Side-chain swaps in a minibinder against the copper chaperone PCu(A)C

The target is the copper chaperone PCu(A)C from Nitrobacteraceae.

Target sequence: MKLLRVAVTCALLATAGATSAEDFKAGDLVISHPWSRATPAGARVGAGYLVIENHGTLPDRLLGGSVEVATGFELHDIVREGGVMKMRQLTGIDLPPGSSIEAKPGGRHIMFVGLSHPLAAGETVRGALQFERAGRIEVEFKVIGMGAPPPGRSD

Starting binder sequence: DVEITIRVDGEPSTRFSVPRSEAEDSIEFALMNFPVENGLPVSAAYLALQINSDLDALEDDEEDVPVLNGNRLRVIRDGDHYTFVYFEEDDQ

Computed backbone of the complex, before any changes:
Amino acid sequence: MKLLRVAVTCALLATAGATSAEDFKAGDLVISHPWSRATPAGARVGAGYLVIENHGTLPDRLLGGSVEVATGFELHDIVREGGVMKMRQLTGIDLPPGSSIEAKPGGRHIMFVGLSHPLAAGETVRGALQFERAGRIEVEFKVIGMGAPPPGRSD
Amino acid sequence: DVEITIRVDGEPSTRFSVPRSEAEDSIEFALMNFPVENGLPVSAAYLALQINSDLDALEDDEEDVPVLNGNRLRVIRDGDHYTFVYFEEDDQ
């Protein structure tokens, strides 16, 4: 993929910023409903979930990110092999043109490692995502209660 | 690698294989995030933190830890295989 030089052009579009607290835009990428779950006292890890849509004609790749409340930000996937789920850390997640990817419980997810404090329901976790072409964009994860259903789920 | 099994009454077992260096964080993550979606009550997440995340401190044996309303989480270690069984108690 020799699209890094084109990504510089798309980085100029990333200055458009977020249009709402629930959606974040970086050029042709839309990041929807970033969320996390409240943790008990003493928890060392937290979760990050979201949907990323690539509405453009060029591929991109989520490389990682950061959050203010943790020392680590890891991308993980679940691979089912012979009835066993293997948790694997990823170096990135491909975003082909026109694709939609979802990080959700039981599947791909972000792990916040080394929490500085437990996550409380109603809290907003400030962070950023790093994309190969679209660059860095600031995002916010909304923390929901321990028993709350994932956002966007319908009956 | 260590192998982790989570079993919730009435649900298929979920099995994980993770590197030992990540196992405590992965178990904590799984107990807080996967069982809730599969119907495990929120109180099980609090129980996850009562299980000292130091897996090497667990002896090869089993331990029942009471949870809300008489429900139990059974922790079983067999070498590098850790099983967490959540028991829902019938009507009381």

All structures and binding effects described here are model predictions, and experiments might show something different.

1. What does N33E, in the binder's first helix, do to the starting design? Prediction: The mutant is expected to be a stronger binder, and it becomes the running best. N33 makes a hydrogen bond to target Y49. Glutamate keeps that bond and adds a salt bridge with target R37, so the gain probably comes from a longer, negatively charged side chain that can reach both partners.

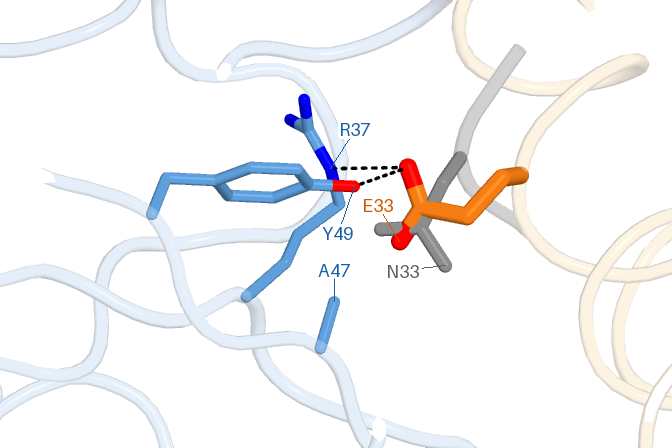
N33E, with the old side chain in gray, the new one in orange and target R37, A47 and Y49 in blue. Each close-up shows one of several predicted models, with close polar atoms joined by dashes; some don't hold up in repeat predictions, and the text doesn't count them.

2. How does the binder fare with F29V, in the same helix? Prediction: It is predicted to bind far more weakly, and F29 stays. The phenylalanine ring lies against target A47, M87, H109 and M111, a largely nonpolar patch. With valine, the binder cannot be placed reliably on the target. Valine is also hydrophobic, but it is presumably too short to fill the space the ring occupies.

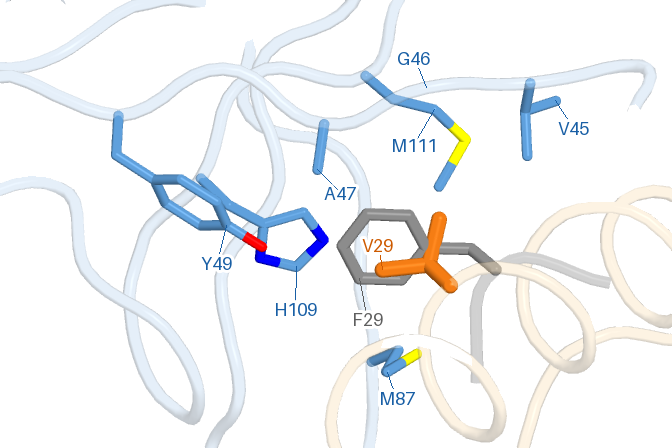
F29V beside target A47, M87, H109 and M111.

3. What happens when M32I/E33D/A45R changes the first and second helices together? Prediction: Predicted affinity falls, and none of the swaps is kept. In the running best, M32 touches target V45, E33 pairs with target R37 and Y49, and A45 grazes target P40. The mutant has no dependable bound structure to compare. Aspartate may be too short for the partners of E33, or arginine too bulky beside the target's proline, but no single swap can be blamed.

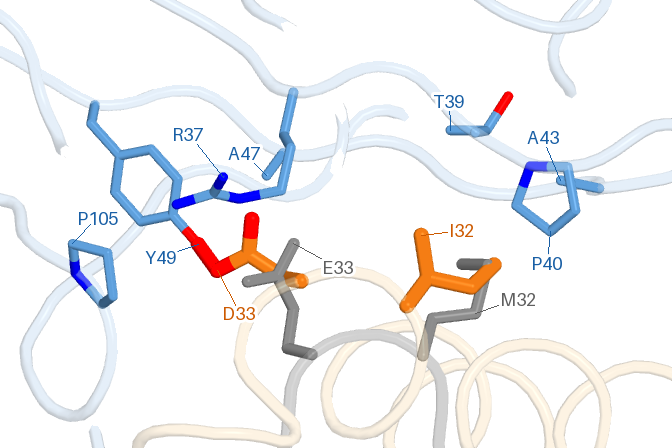
M32I and E33D, with target R37, P40, A43, Y49 and P105.

4. What is the effect of D25L, in the first helix? Prediction: The result is a predicted loss, so the running best keeps D25. The aspartate rests against target V45, which might seem a natural neighbour for leucine. Yet the mutant's position on the target is uncertain, leaving no new contacts to explain the result. A small, polar side chain may simply suit this site better.

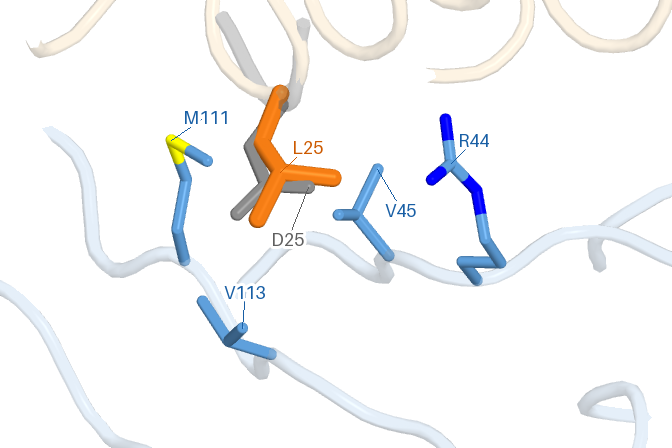
D25L near target R44, V45, M111 and V113.

5. Does A30T, also in the first helix, change anything? Prediction: Predicted affinity stays about the same, and the swap is not carried forward. A30 touches target M87, while threonine only brushes it. The added hydroxyl finds no hydrogen-bond partner on the target, and the small increase in size seems to offer the methionine little.

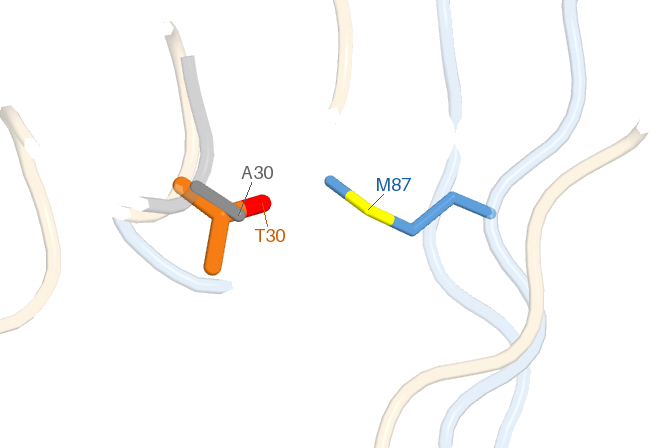
A30T next to target M87.

6. What comes of E88P, in a binder loop? Prediction: This mutant is predicted to bind more tightly and becomes the running best, with N33E retained. Neither glutamate nor proline makes lasting contact with the target here. Elsewhere, binder E22 gains a hydrogen bond to the backbone of target Q89, binder M32 meets target A43, and binder Y46 meets target M146. Proline restricts the backbone and might adjust how the binder sits, but any such effect is indirect.

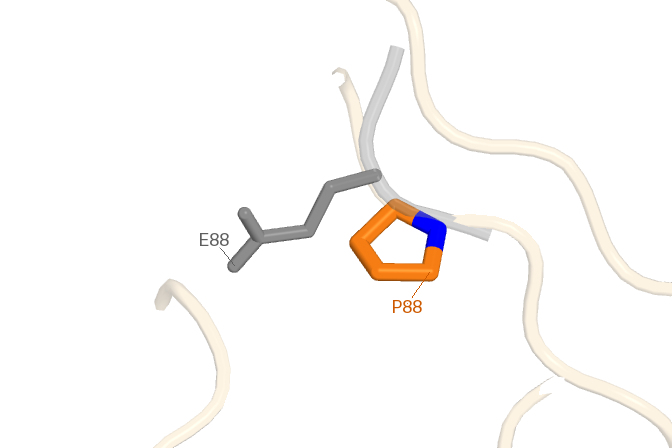
E88P, with no target residue close enough to be drawn.

7. How does A30L/Q50E, with one swap in each of the first two helices, compare? Prediction: The pair brings a predicted gain, and both swaps join the running best. A30 has no steady target contact in the preceding design, whereas leucine reaches target M87. Binder F29 also gains contact with that methionine, while binder F16 loses it and binder E22 loses its bond to target Q89. Position 50 stays off the target. Better nonpolar packing by leucine is a plausible cause, although it is not tested apart from Q50E.

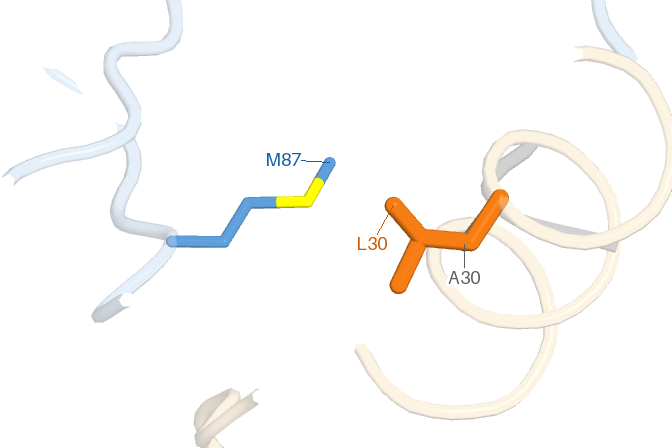
A30L next to target M87.

8. What does the loop swap E22M do? Prediction: Predicted binding is essentially unchanged, and E22 stays. The glutamate only skims target H76, R88 and Q89. Methionine settles more fully against target H76, M87 and R88, but binder S26 loses its own contact with target M87. The new packing may just replace what is given up.

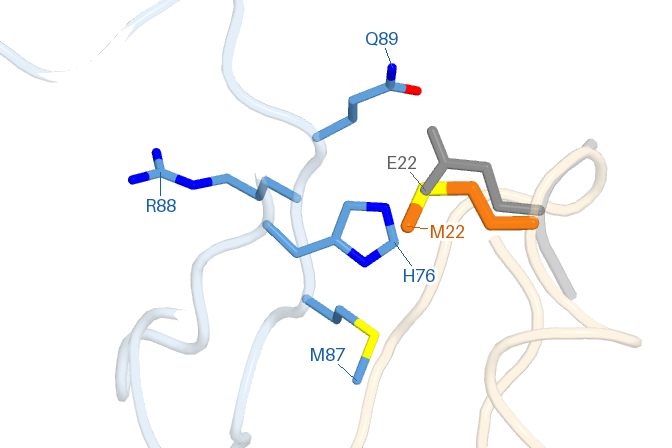
E22M among target H76, M87, R88 and Q89.

9. What follows from S17A/E24R/P35V, spanning the second strand and first helix? Prediction: Predicted affinity rises, and all three swaps enter the running best. Position 17 keeps its backbone hydrogen bonds to target M85 and M87, and position 35 has no steady contact before or after. E24R gives up a salt bridge with target R44 and sets a like charge against it, normally an unfavorable trade. Meanwhile, binder E28 gains contact with target A43, and binder E33 bonds to the backbone of target G106. Binder S26 and M32 lose contacts, and binder E22 comes close to the similarly charged target E74. These mixed changes do not clearly explain the gain.

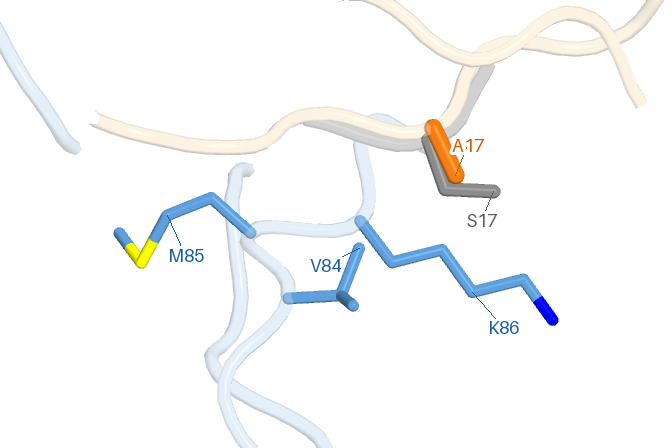
S17A alongside target V84, M85 and K86.

10. How does E28Q/N52R, in the first and second helices, turn out? Prediction: The mutant is expected to be a weaker binder and is set aside. E28 lies along target A43, R44 and V45, hydrogen bonding to the backbone of the last two. Glutamine keeps only the bond to target R44. Binder E33 also loses its bond to target G106, and binder Y46 trades target A41 for M146. Position 52 makes no steady contact either way, so a looser hold at position 28 is the likelier cause, though N52R may contribute.

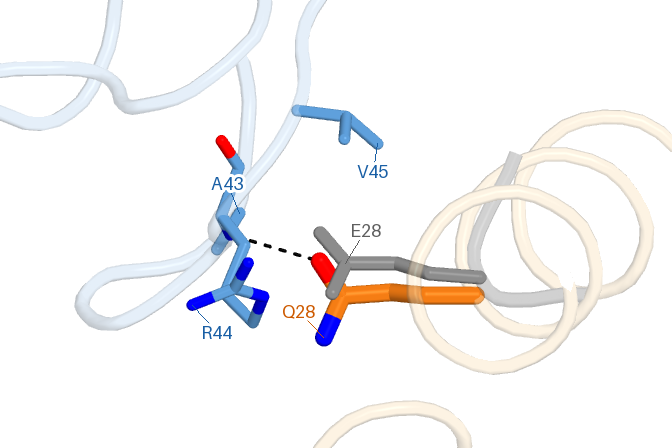
E28Q with target A43, R44 and V45.

11. What about R15L, in the second strand? Prediction: There is no appreciable change in predicted affinity, and R15 remains. Both residues lean on target V84 and make a backbone hydrogen bond with target M85. Such pairing between strands needs no particular side chain, which may explain the tolerance. The bond from binder E33 to target G106 disappears without evident cost.

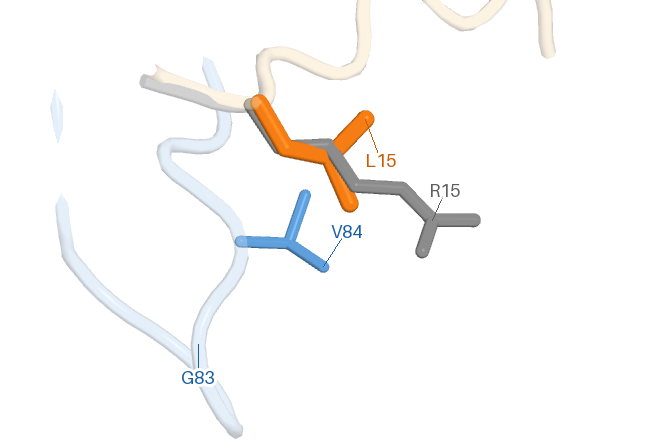
R15L beside target G83 and V84.

12. What happens when A17S returns serine to the second strand? Prediction: The mutant is predicted to bind about as well as the running best, which keeps A17. The backbone bonds to target M85 and M87 are the same with either residue. This suggests that the gain in mutant 9 comes from E24R, P35V or the two together.

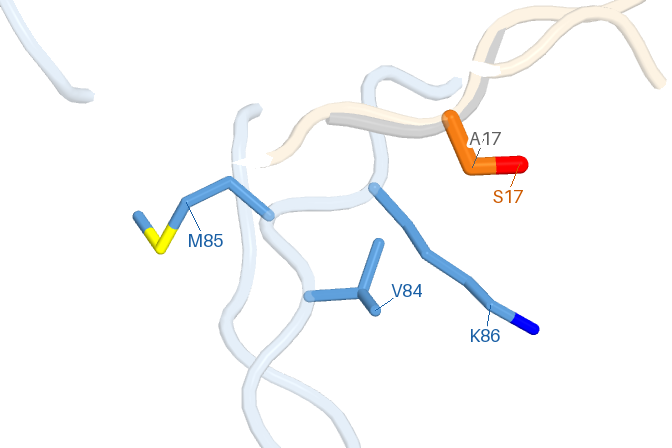
A17S alongside target V84, M85 and K86.

13. How does the second helix take A45I? Prediction: The swap gives a predicted loss and is dropped. Alanine lightly touches target P40 and M146. Isoleucine presses more firmly on that proline, and binder M32 regains target V45, but binder Y46 loses both its packing and its hydrogen bond with target A41. The extra bulk seems to improve one contact at the expense of a more useful one next door.

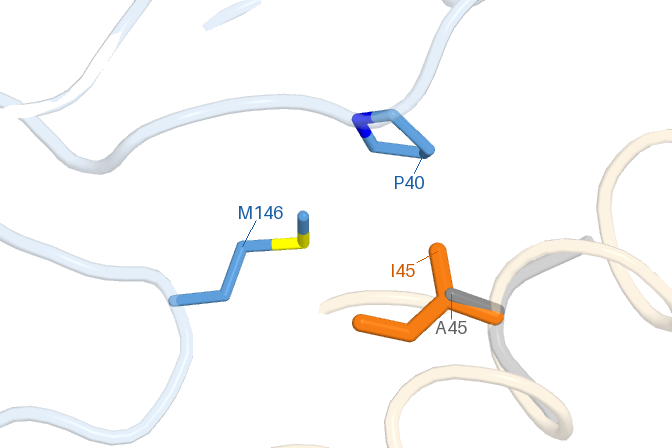
A45I near target P40 and M146.

14. What does F29Q do in the first helix? Prediction: The mutant is predicted to bind more weakly, so F29 is retained. Glutamine forms a hydrogen bond to target H109 and still touches target M111, but the ring's contacts with target A47 and M87 are gone. Taken with F29V, this suggests that the site needs a broad nonpolar surface, for which a new polar bond is too little compensation.

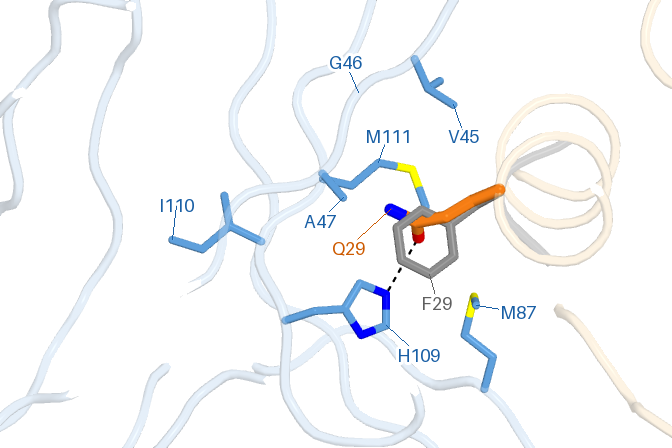
F29Q beside target A47, M87, H109 and M111.

15. What is the outcome of L49A, in the second helix? Prediction: Predicted affinity falls sharply, and the running best stands. Leucine covers P40, G42 and A43 in a target loop, while alanine makes no lasting contact. Binder Y46 also loses its hydrogen bond to target A41. Binder S26 regains target M87 and binder E22 moves clear of target E74, but these do not make up the difference. The leucine appears to anchor this helix to the loop.

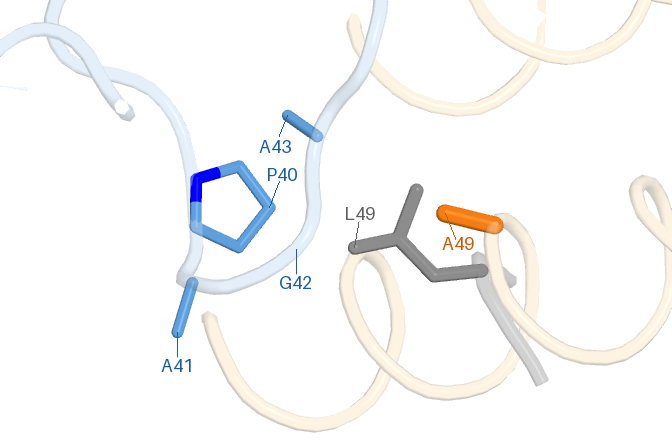
L49A with target P40, A41, G42 and A43.

16. Where does D25P/Y46W, in the first and second helices, leave the binder? Prediction: It is expected to be a much weaker binder, and neither swap is kept. In the running best, D25 forms a salt bridge with target R44 and touches target V45. Proline loses the bridge, only grazes target V45, M111 and V113, and may strain the helix. Tryptophan keeps the tyrosine's contact with target P40 but loses its packing and hydrogen bond with target A41. Binder E28 and E33 also lose contacts. Either swap, or both, could be responsible.

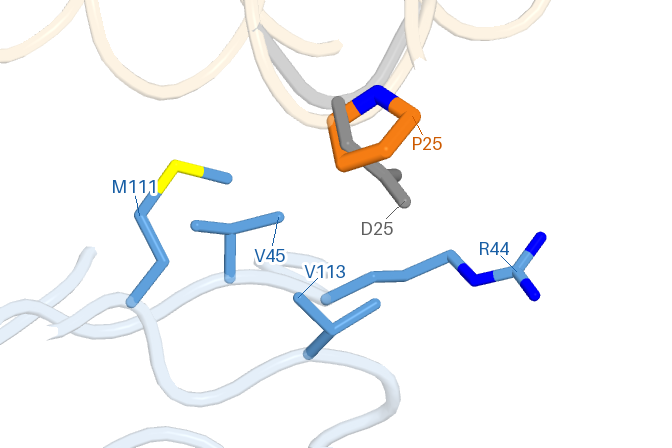
D25P near target R44, V45, M111 and V113.

17. What does E28H/L49K do across the same two helices? Prediction: It brings a large predicted loss, and the running best is unchanged. Histidine still touches target A43 and V45 but lacks the glutamate's hydrogen bonds to the target backbone. Lysine only just reaches target G42, giving up the leucine's nonpolar cover. Binder D25 loses its salt bridge, and binder Y46 loses its contact with target P40 and its bond to target A41. The result resembles that of L49A, though the share due to each swap is unknown.

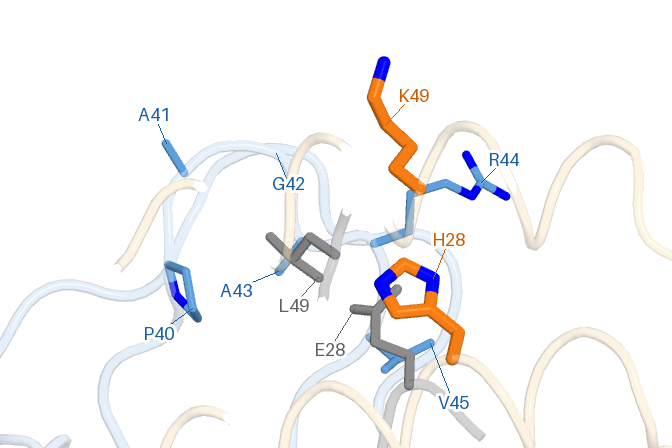
E28H and L49K along the target stretch from P40 to V45.

The overall best is mutant 9, which carries S17A/E24R/A30L/N33E/P35V/Q50E/E88P. It is predicted to bind far more tightly than the starting design, and its interface is modelled with confidence.

Final binder sequence: DVEITIRVDGEPSTRFAVPRSEARDSIEFLLMEFVVENGLPVSAAYLALEINSDLDALEDDEEDVPVLNGNRLRVIRDGDHYTFVYFPEDDQ

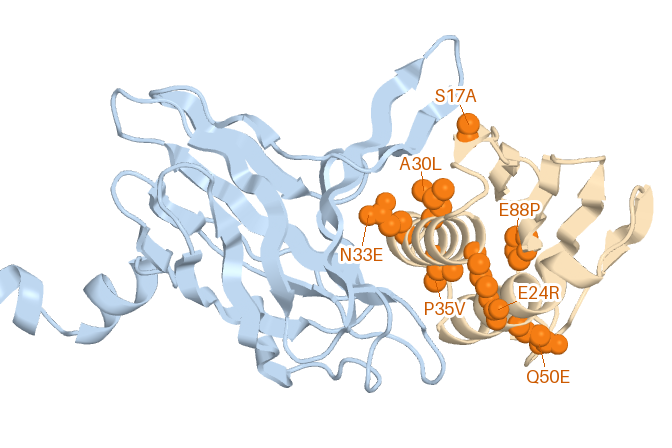
The whole final complex, with the target in pale blue, the binder in pale orange and side chains that differ from the start as orange spheres.

What does this target want from a binder? The predictions favor two hydrophobic anchors: an aromatic ring at binder position 29 against target A47, M87, H109 and M111, and a leucine at position 49 over target P40, G42 and A43. Leucine at position 30 may add useful packing on target M87.

Around these anchors, they favor well-placed polar groups. Glutamate at binder position 33 bonds to target Y49, although its early salt bridge with target R37 is absent from the final interface. Aspartate at 25 pairs with target R44. Glutamate at 28 and tyrosine at 46 bond to the backbone of the target stretch from A41 to V45, though the evidence for these two comes from combined swaps. Binder positions 15 and 17 pair with a target strand through their backbones and tolerate the side chains tried.

The predictions argue against shrinking the anchors or making them polar, adding bulk at binder position 45, and replacing the acidic side chains at 25 and 28. Extra contact alone, as with E22M or A45I, brings no predicted gain in these mutants, where other contacts are lost in exchange.